# A nanobody against a Tetrasphaera peptidase S33 protein

The target is a peptidase S33 tripeptidyl aminopeptidase-like C-terminal domain-containing protein from Tetrasphaera.

Target sequence: MSIGAASRLATQPSAVVDISGGNDTTPADAAELTSPLLLIGSANDSSTPMTRLREIEKAATNASSVTVREVPGDAHASAIFDGPSGESVLNDIVSFLDEHAAAN

Starting nanobody binder, numbered sequentially: EVQLVESGGGLVQAGGSLRLSCAASGFTSDFIFTYWYRQAPGKEREWVAAILTGGTTYYADSVKGRFTISRDNSKNTVYLQMNSLKPEDTAVYYCNVLDFEGGSLIGEYWGQGTQVTVSS

The predicted pose of the binder on its target:
Amino acid sequence: MSIGAASRLATQPSAVVDISGGNDTTPADAAELTSPLLLIGSANDSSTPMTRLREIEKAATNASSVTVREVPGDAHASAIFDGPSGESVLNDIVSFLDEHAAAN
Amino acid sequence: EVQLVESGGGLVQAGGSLRLSCAASGFTSDFIFTYWYRQAPGKEREWVAAILTGGTTYYADSVKGRFTISRDNSKNTVYLQMNSLKPEDTAVYYCNVLDFEGGSLIGEYWGQGTQVTVSS
């Protein structure tokens, strides 16, 4: 569930994963999130700069945890998985979900 | 409602081959990760192969060169071709889908599993 969608639900999901800062995410939405949050982005992504992900991280003051994974390069969203970091990011997502959303 | 159904498991001799299928229905998103996992008795579940909507594939080191993951979009089905099977490949194999919209995970779904048994 996107950060924006998750924050508007009466019952939030057990874990939230966001790649390259989802189109409808705002700091206000992040501030309402209480679930564990994994943010993934590229160091040189011109579409969603890492500074935006850092603003989301900073605003997520009620999240039970916030993890930011920054990968090298300029890939955006799903393109990260076509590049050299793809496998490691897939593993990060799996590990995150196993820790926080296992058996869902 | 999203549903995943695995099939194609069975009993096979070491060195043999099987093809597993994961038929998926109910998805409306344009970006998904499909994983095959396996769990042997008394062991933790482990992923073995993954395919993304765009066709990029990944394999665990233990199955590289032996297993091939593929997708038939006309049937909404993901396959795992398992060649050169070994007794240590014996496990329940599960299909798992991570469903993304606009870069965000919106759902995670599991099938019920299909048993693969490789006899020596």

All structures and binding effects here are model predictions, untested by experiment.

## CDR3 and CDR1 contacts

Step 1. The starting design is the reference until a variant betters it. Its G103, in CDR3, forms a backbone-to-backbone hydrogen bond with target I19. After G103->Y, does the binder bind more or less avidly?

Prediction: Less avidly, it seems. The complex cannot be modelled reliably. The loop may need glycine's small size or backbone freedom.

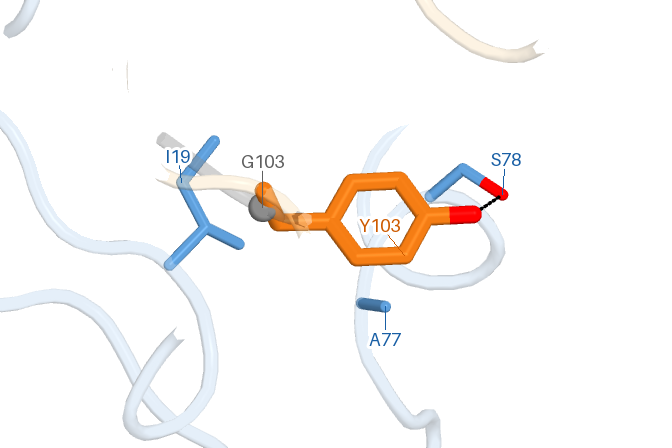
G103->Y near target I19, A77 and S78, with the old side chain gray, the new one orange and target residues blue. These views use one predicted model apiece and draw its polar contacts as dashes; the text goes by what most predictions agree on, which may be fewer bonds.

Step 2. Binder F33, in CDR1, rests against target F81 and L90. Does F33->I enhance binding?

Prediction: Yes, it does, and this variant becomes the reference. I33 keeps both contacts, while binder W47 gains target V94 and binder F100 loses target V17. A smaller hydrophobic side chain may fit these helices more comfortably.

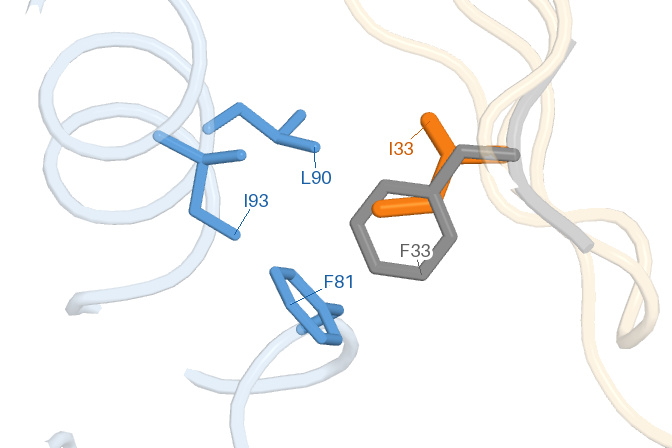
F33->I beside target F81, L90 and I93.

Step 3. Binder E101, in CDR3, only grazes target N23. Is E101->Q expected to increase affinity?

Prediction: No change is expected, so the reference stays. Q101 makes no lasting contact, suggesting that the charge here matters little.

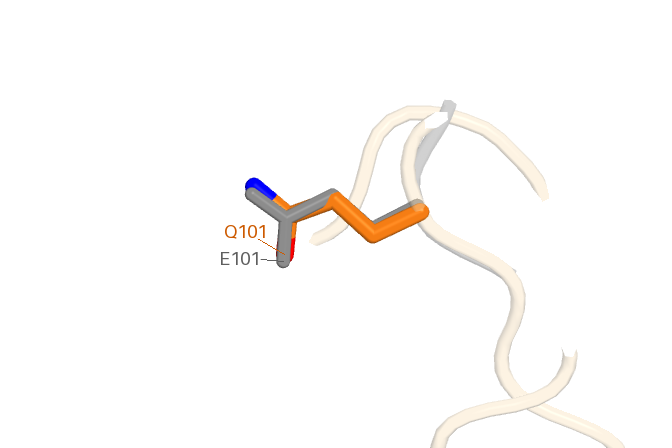
E101->Q, with no target residue near enough to draw.

Step 4. Binder I33 meets target F81 and L90, and binder S104, in CDR3, meets target S2. Would I33->Y + S104->L raise or lower binding?

Prediction: Lower it, most likely, and the pair is dropped. Y33 keeps the same partners and L104 lies against target I3 and D18, but binder F31 loses target F81 and binder W47 loses target V94. Renewed bulk at 33 may crowd the interface, though either mutation could be responsible.

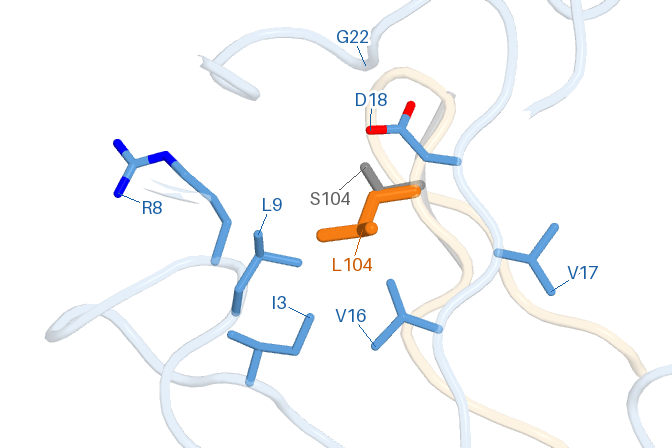
S104->L near target I3, V17 and D18.

## The face against the target helices

Step 5. Binder Y35, in CDR1, contacts target L90 and V94 and hydrogen-bonds to the L90 backbone. After Y35->W, is binding more or less avid?

Prediction: Apparently neither, and the reference stands. W35 keeps both packing contacts without the hydrogen bond, so that bond appears dispensable.

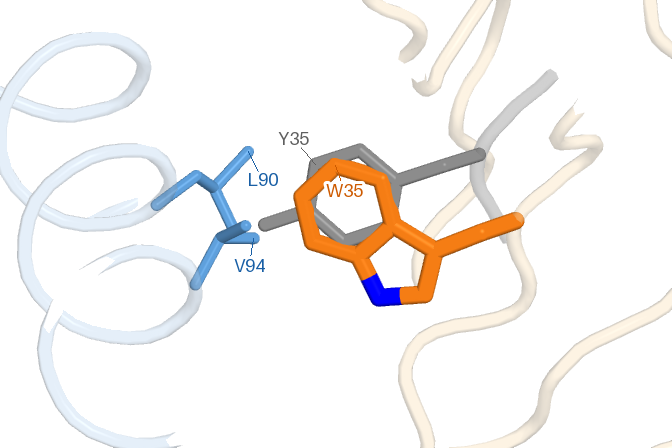
Y35->W beside target L90 and V94.

Step 6. Binder I33 and Y35 both touch target L90, and also reach target F81 and V94, respectively. Does I33->V + Y35->L enhance binding?

Prediction: Yes, and both mutations enter the reference. V33 merely brushes target L90, as L35 does target V94, while binder Y58 gains a hydrogen bond to the backbone of target E87. Smaller side chains may let neighbors settle better, but their separate effects are unknown.

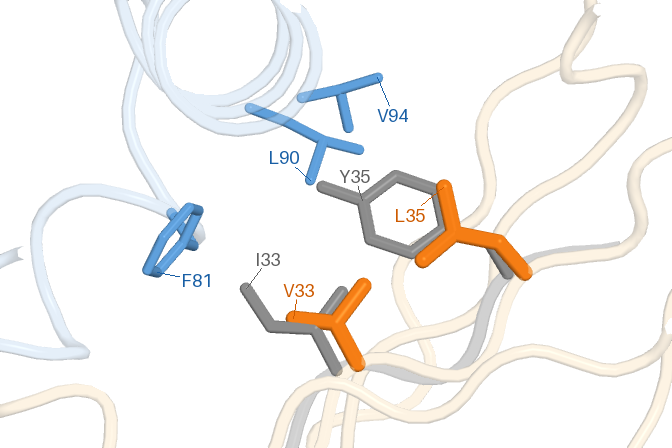
I33->V + Y35->L facing target F81, L90 and V94.

Step 7. Binder F31, in CDR1, contacts target S78 and F81. Binder Y58, in CDR2, lies across target G86, E87 and L90 and hydrogen-bonds to the target's F81 and E87 backbones. Is F31->N + Y58->K expected to increase affinity?

Prediction: No, a decrease is expected, and neither is kept. N31 hardly reaches target S78, and K58 retains only packing with target G86 and E87. Binder R45 gains a salt bridge to target D98, but this apparently cannot offset losing two aromatic rings.

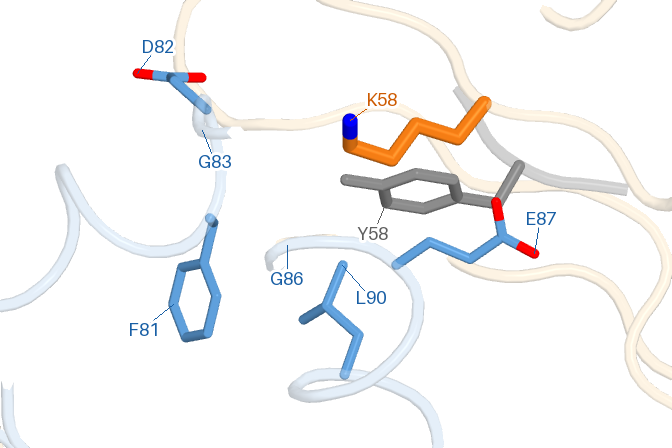
Y58->K near target F81, G86, E87 and L90.

## The CDR3 and CDR2 loops

Step 8. Binder L98, in CDR3, leans on target L97. Would L98->P raise or lower binding?

Prediction: Lower it sharply, most likely, so leucine stays. No dependable pose emerges. Proline lacks a backbone NH and restricts the chain, which could distort the base of the loop.

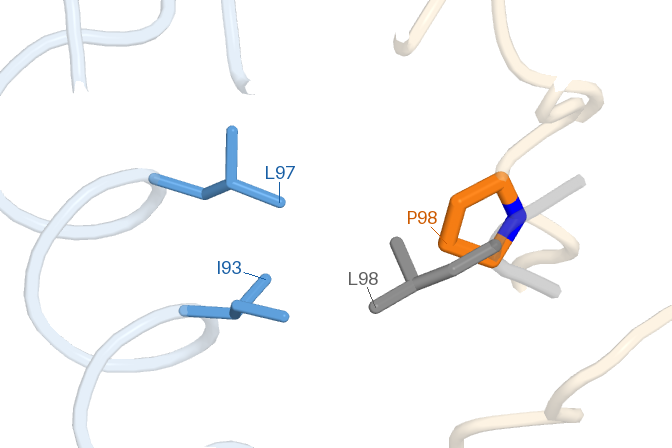
L98->P near target I93 and L97.

Step 9. Binder L52, in CDR2, contacts target F81, while binder E108, in CDR3, skims target L97 and A101. After L52->F + E108->L, is binding more or less avid?

Prediction: Binding looks unchanged, and the reference holds. F52 adds target L90, L108 remains peripheral, and binder F100 regains target V17. The added contacts bring no evident net benefit.

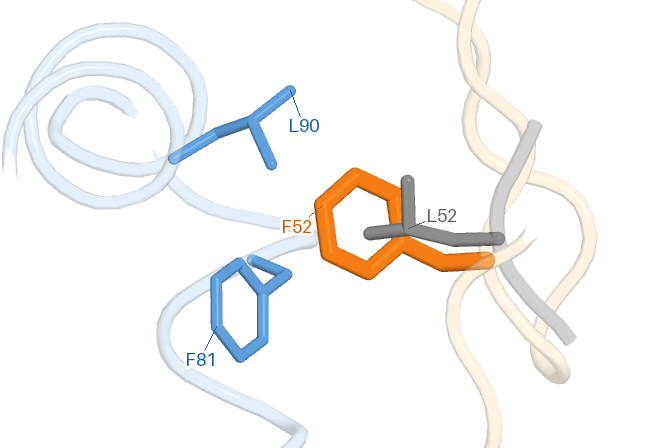
L52->F beside target F81 and L90.

Step 10. Binder G103 pairs its backbone with that of target I19. Does G103->A enhance binding?

Prediction: No, it greatly reduces binding, and glycine stays. A103 preserves the backbone bond, though binder W47 loses its hydrogen bond to target N91. That even a methyl group is costly suggests a tight space or a backbone shape favoring glycine.

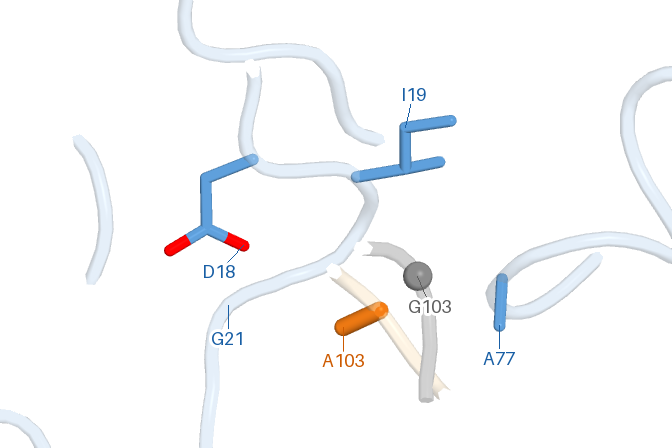
G103->A near target D18, I19, G21 and A77.

Step 11. Binder F100, in CDR3, sits against target I19. Is F100->I expected to increase affinity?

Prediction: No, a large decrease is expected, and it is discarded. I100 touches target I19 and F81, and the bond from binder W47 to target N91 disappears. The contacts hardly explain so large a loss. A flat ring may fill this hydrophobic site better.

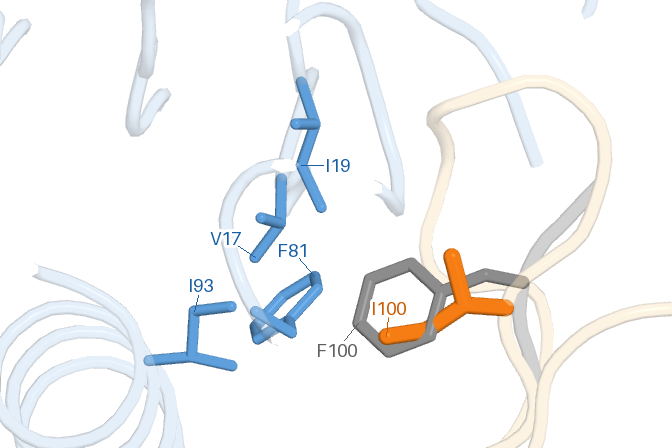
F100->I among target V17, I19, F81 and I93.

Step 12. Binder Y58 covers target G86, E87 and L90 and bonds to the target's F81 and E87 backbones. Would Y58->R raise or lower binding?

Prediction: Lower it substantially, most likely, so tyrosine remains. R58 hydrogen-bonds to the backbones of target F81, D82 and G83 but loses the packing, and binder W47 again lets go of target N91. Polar bonds seem a poor substitute for a ring against the helix.

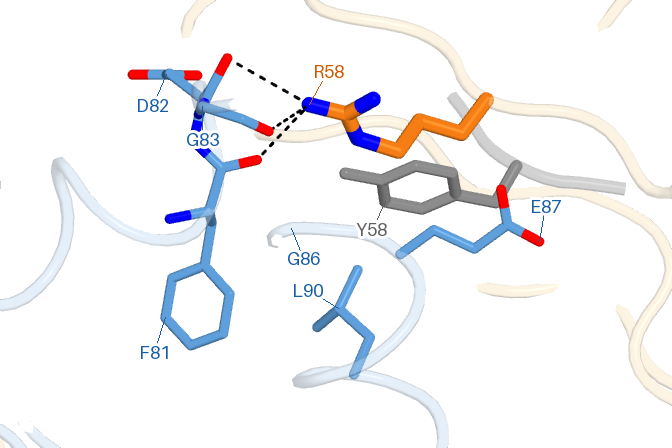
Y58->R near target F81, D82, G83, E87 and L90.

Step 13. Binder F100 contacts the nonpolar side chain of target I19. After F100->R, is binding more or less avid?

Prediction: Far less avid, it seems, and the reference is retained. The pose shifts and R100 finds no stable partner. Binder L105 loses its backbone bond to target M1 and its packing with target V17, and binder W47 loses target N91. Burying a charge here is probably too costly.

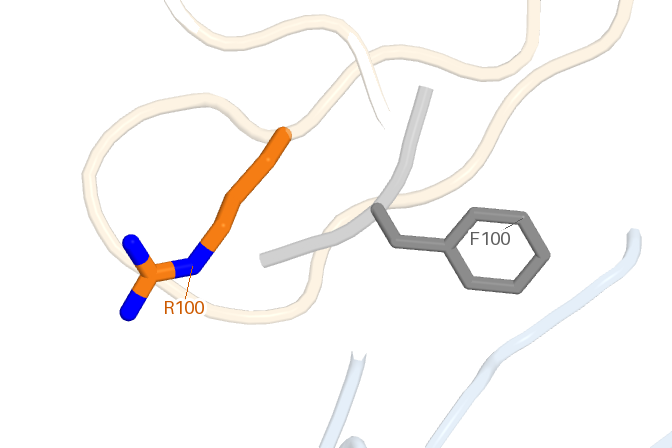
F100->R, with the old binder overlaid on the new pose and no target residue near enough to draw.

## Around target F81 and L97

Step 14. Binder F31 rests on target S78 and F81. Does F31->Y enhance binding?

Prediction: Yes, and this becomes the reference. Y31 keeps both contacts and adds packing and a hydrogen bond with target D82, plausibly the source of the gain. Binder V33 gains target L90 and binder F100 gains target F81, while binder Y58 loses target G86 and its bond to target F81. The bond from binder W47 to target N91 also goes, so it appears inessential.

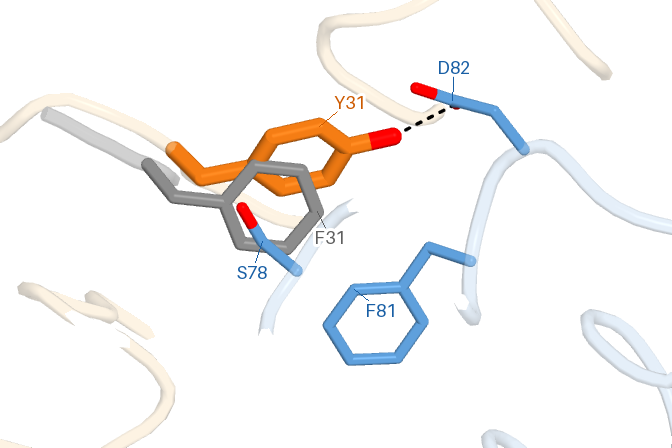
F31->Y beside target S78, F81 and D82.

Step 15. Binder G103 still bonds to the backbone of target I19. In this reference, is G103->Y expected to increase affinity?

Prediction: No, a large decrease is expected, so G103 remains. Y103 keeps the bond and packs against target I19 and A77. However, binder Y31 loses packing with target D82, and binder Y58 trades target L90 for G86. Accommodating a side chain may strain the loop.

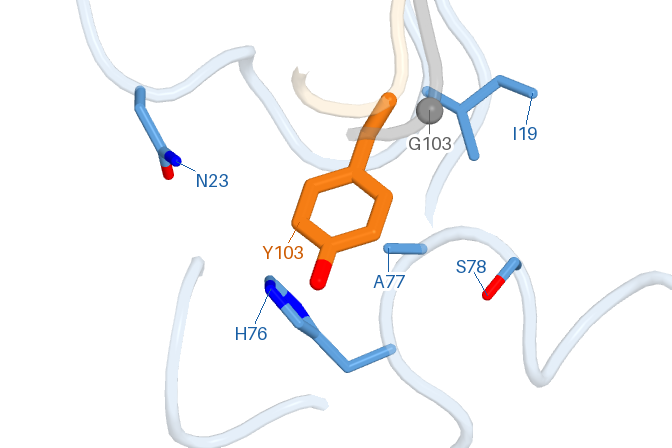
G103->Y near target I19, H76, A77 and S78.

Step 16. Binder L35 lightly touches target V94. Would L35->T raise or lower binding?

Prediction: Lower it, most likely, and leucine is kept. T35 has no persistent contact and the pose moves. Binder L52 and T56 reach target D82, but binder Y31 loses packing there, binder Y58 loses its bond to target E87, and binder L98 leaves target L97. Threonine may be too short or polar to support this face.

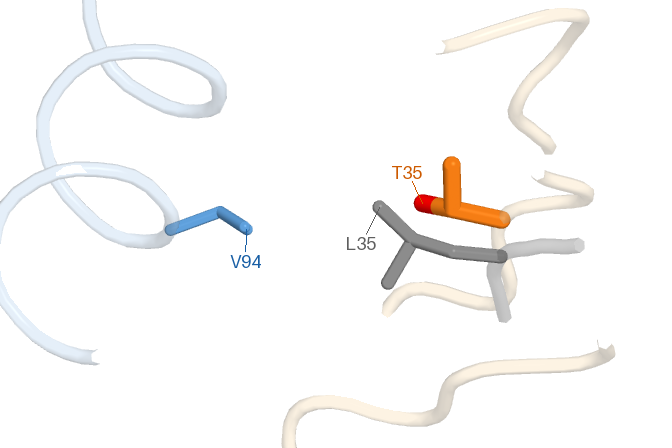
L35->T near target V94.

Step 17. Binder E108 lies just within reach of target L97 and A101. After E108->Y, is binding more or less avid?

Prediction: Apparently neither, leaving the reference in place. Y108 packs against both, and binder W110 meets target A103. Extra contact at this edge seems to count for little.

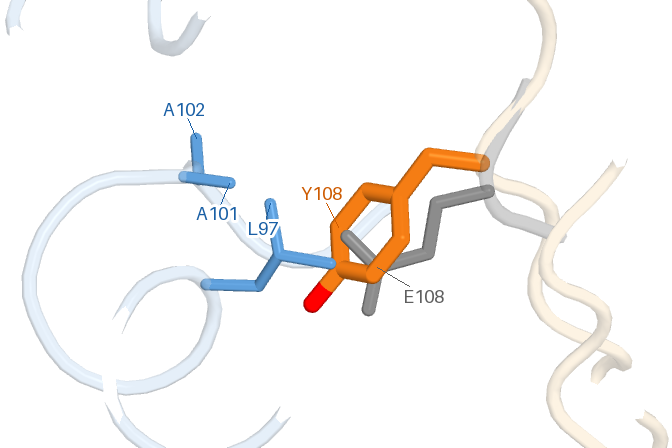
E108->Y beside target L97, A101 and A102.

Step 18. Binder F100 now nestles among target I19, F81 and I93. Does F100->Y enhance binding?

Prediction: No, it reduces binding severely, and phenylalanine stays. The modelled pose is unreliable. The added hydroxyl may lack both room and a polar partner in this site.

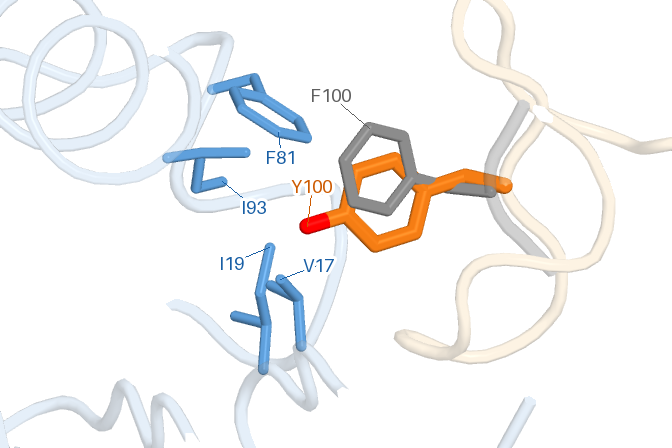
F100->Y overlaid on the earlier design's pose, among target V17, I19, F81 and I93.

## The whole interface

The best design is the reference from step 14, carrying F31->Y + F33->V + Y35->L. It is predicted to bind far better than the start, with a confidently modelled interface.

Final binder sequence: EVQLVESGGGLVQAGGSLRLSCAASGFTSDYIVTLWYRQAPGKEREWVAAILTGGTTYYADSVKGRFTISRDNSKNTVYLQMNSLKPEDTAVYYCNVLDFEGGSLIGEYWGQGTQVTVSS

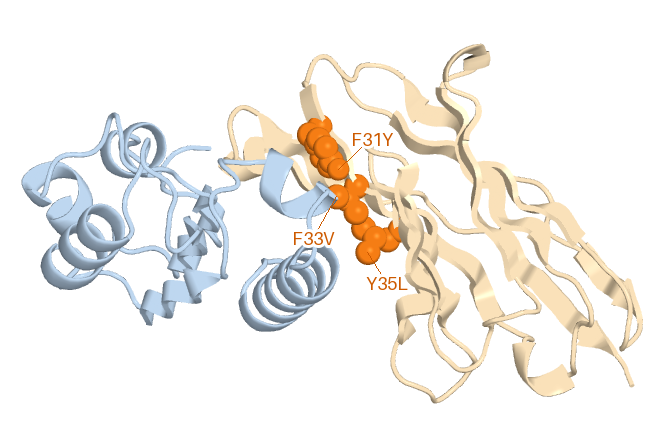
The final complex, with the target pale blue, the binder pale orange and side chains that differ from the start as orange spheres.

Along the target helices, the predictions favor binder Y31, whose ring meets target S78 and F81 and whose hydroxyl can reach target D82. They favor binder Y58 over target E87 and L90, and modest hydrophobic residues between the two tyrosines: valine at 33 and leucine at 35, introduced together.

In CDR3, they favor L98 against target L97, F100 among target I19, F81 and I93, and glycine at 103. Binder G103 and L105 make backbone bonds to the target's N-terminal segment, at I19, V17 and M1.

Avoiding proline at binder position 98, arginine at 58, threonine at 35 and substitutions at 100 or 103 is expected to protect binding. Positions 101 and 108 look tolerant, but the changes tried there offer no predicted gain.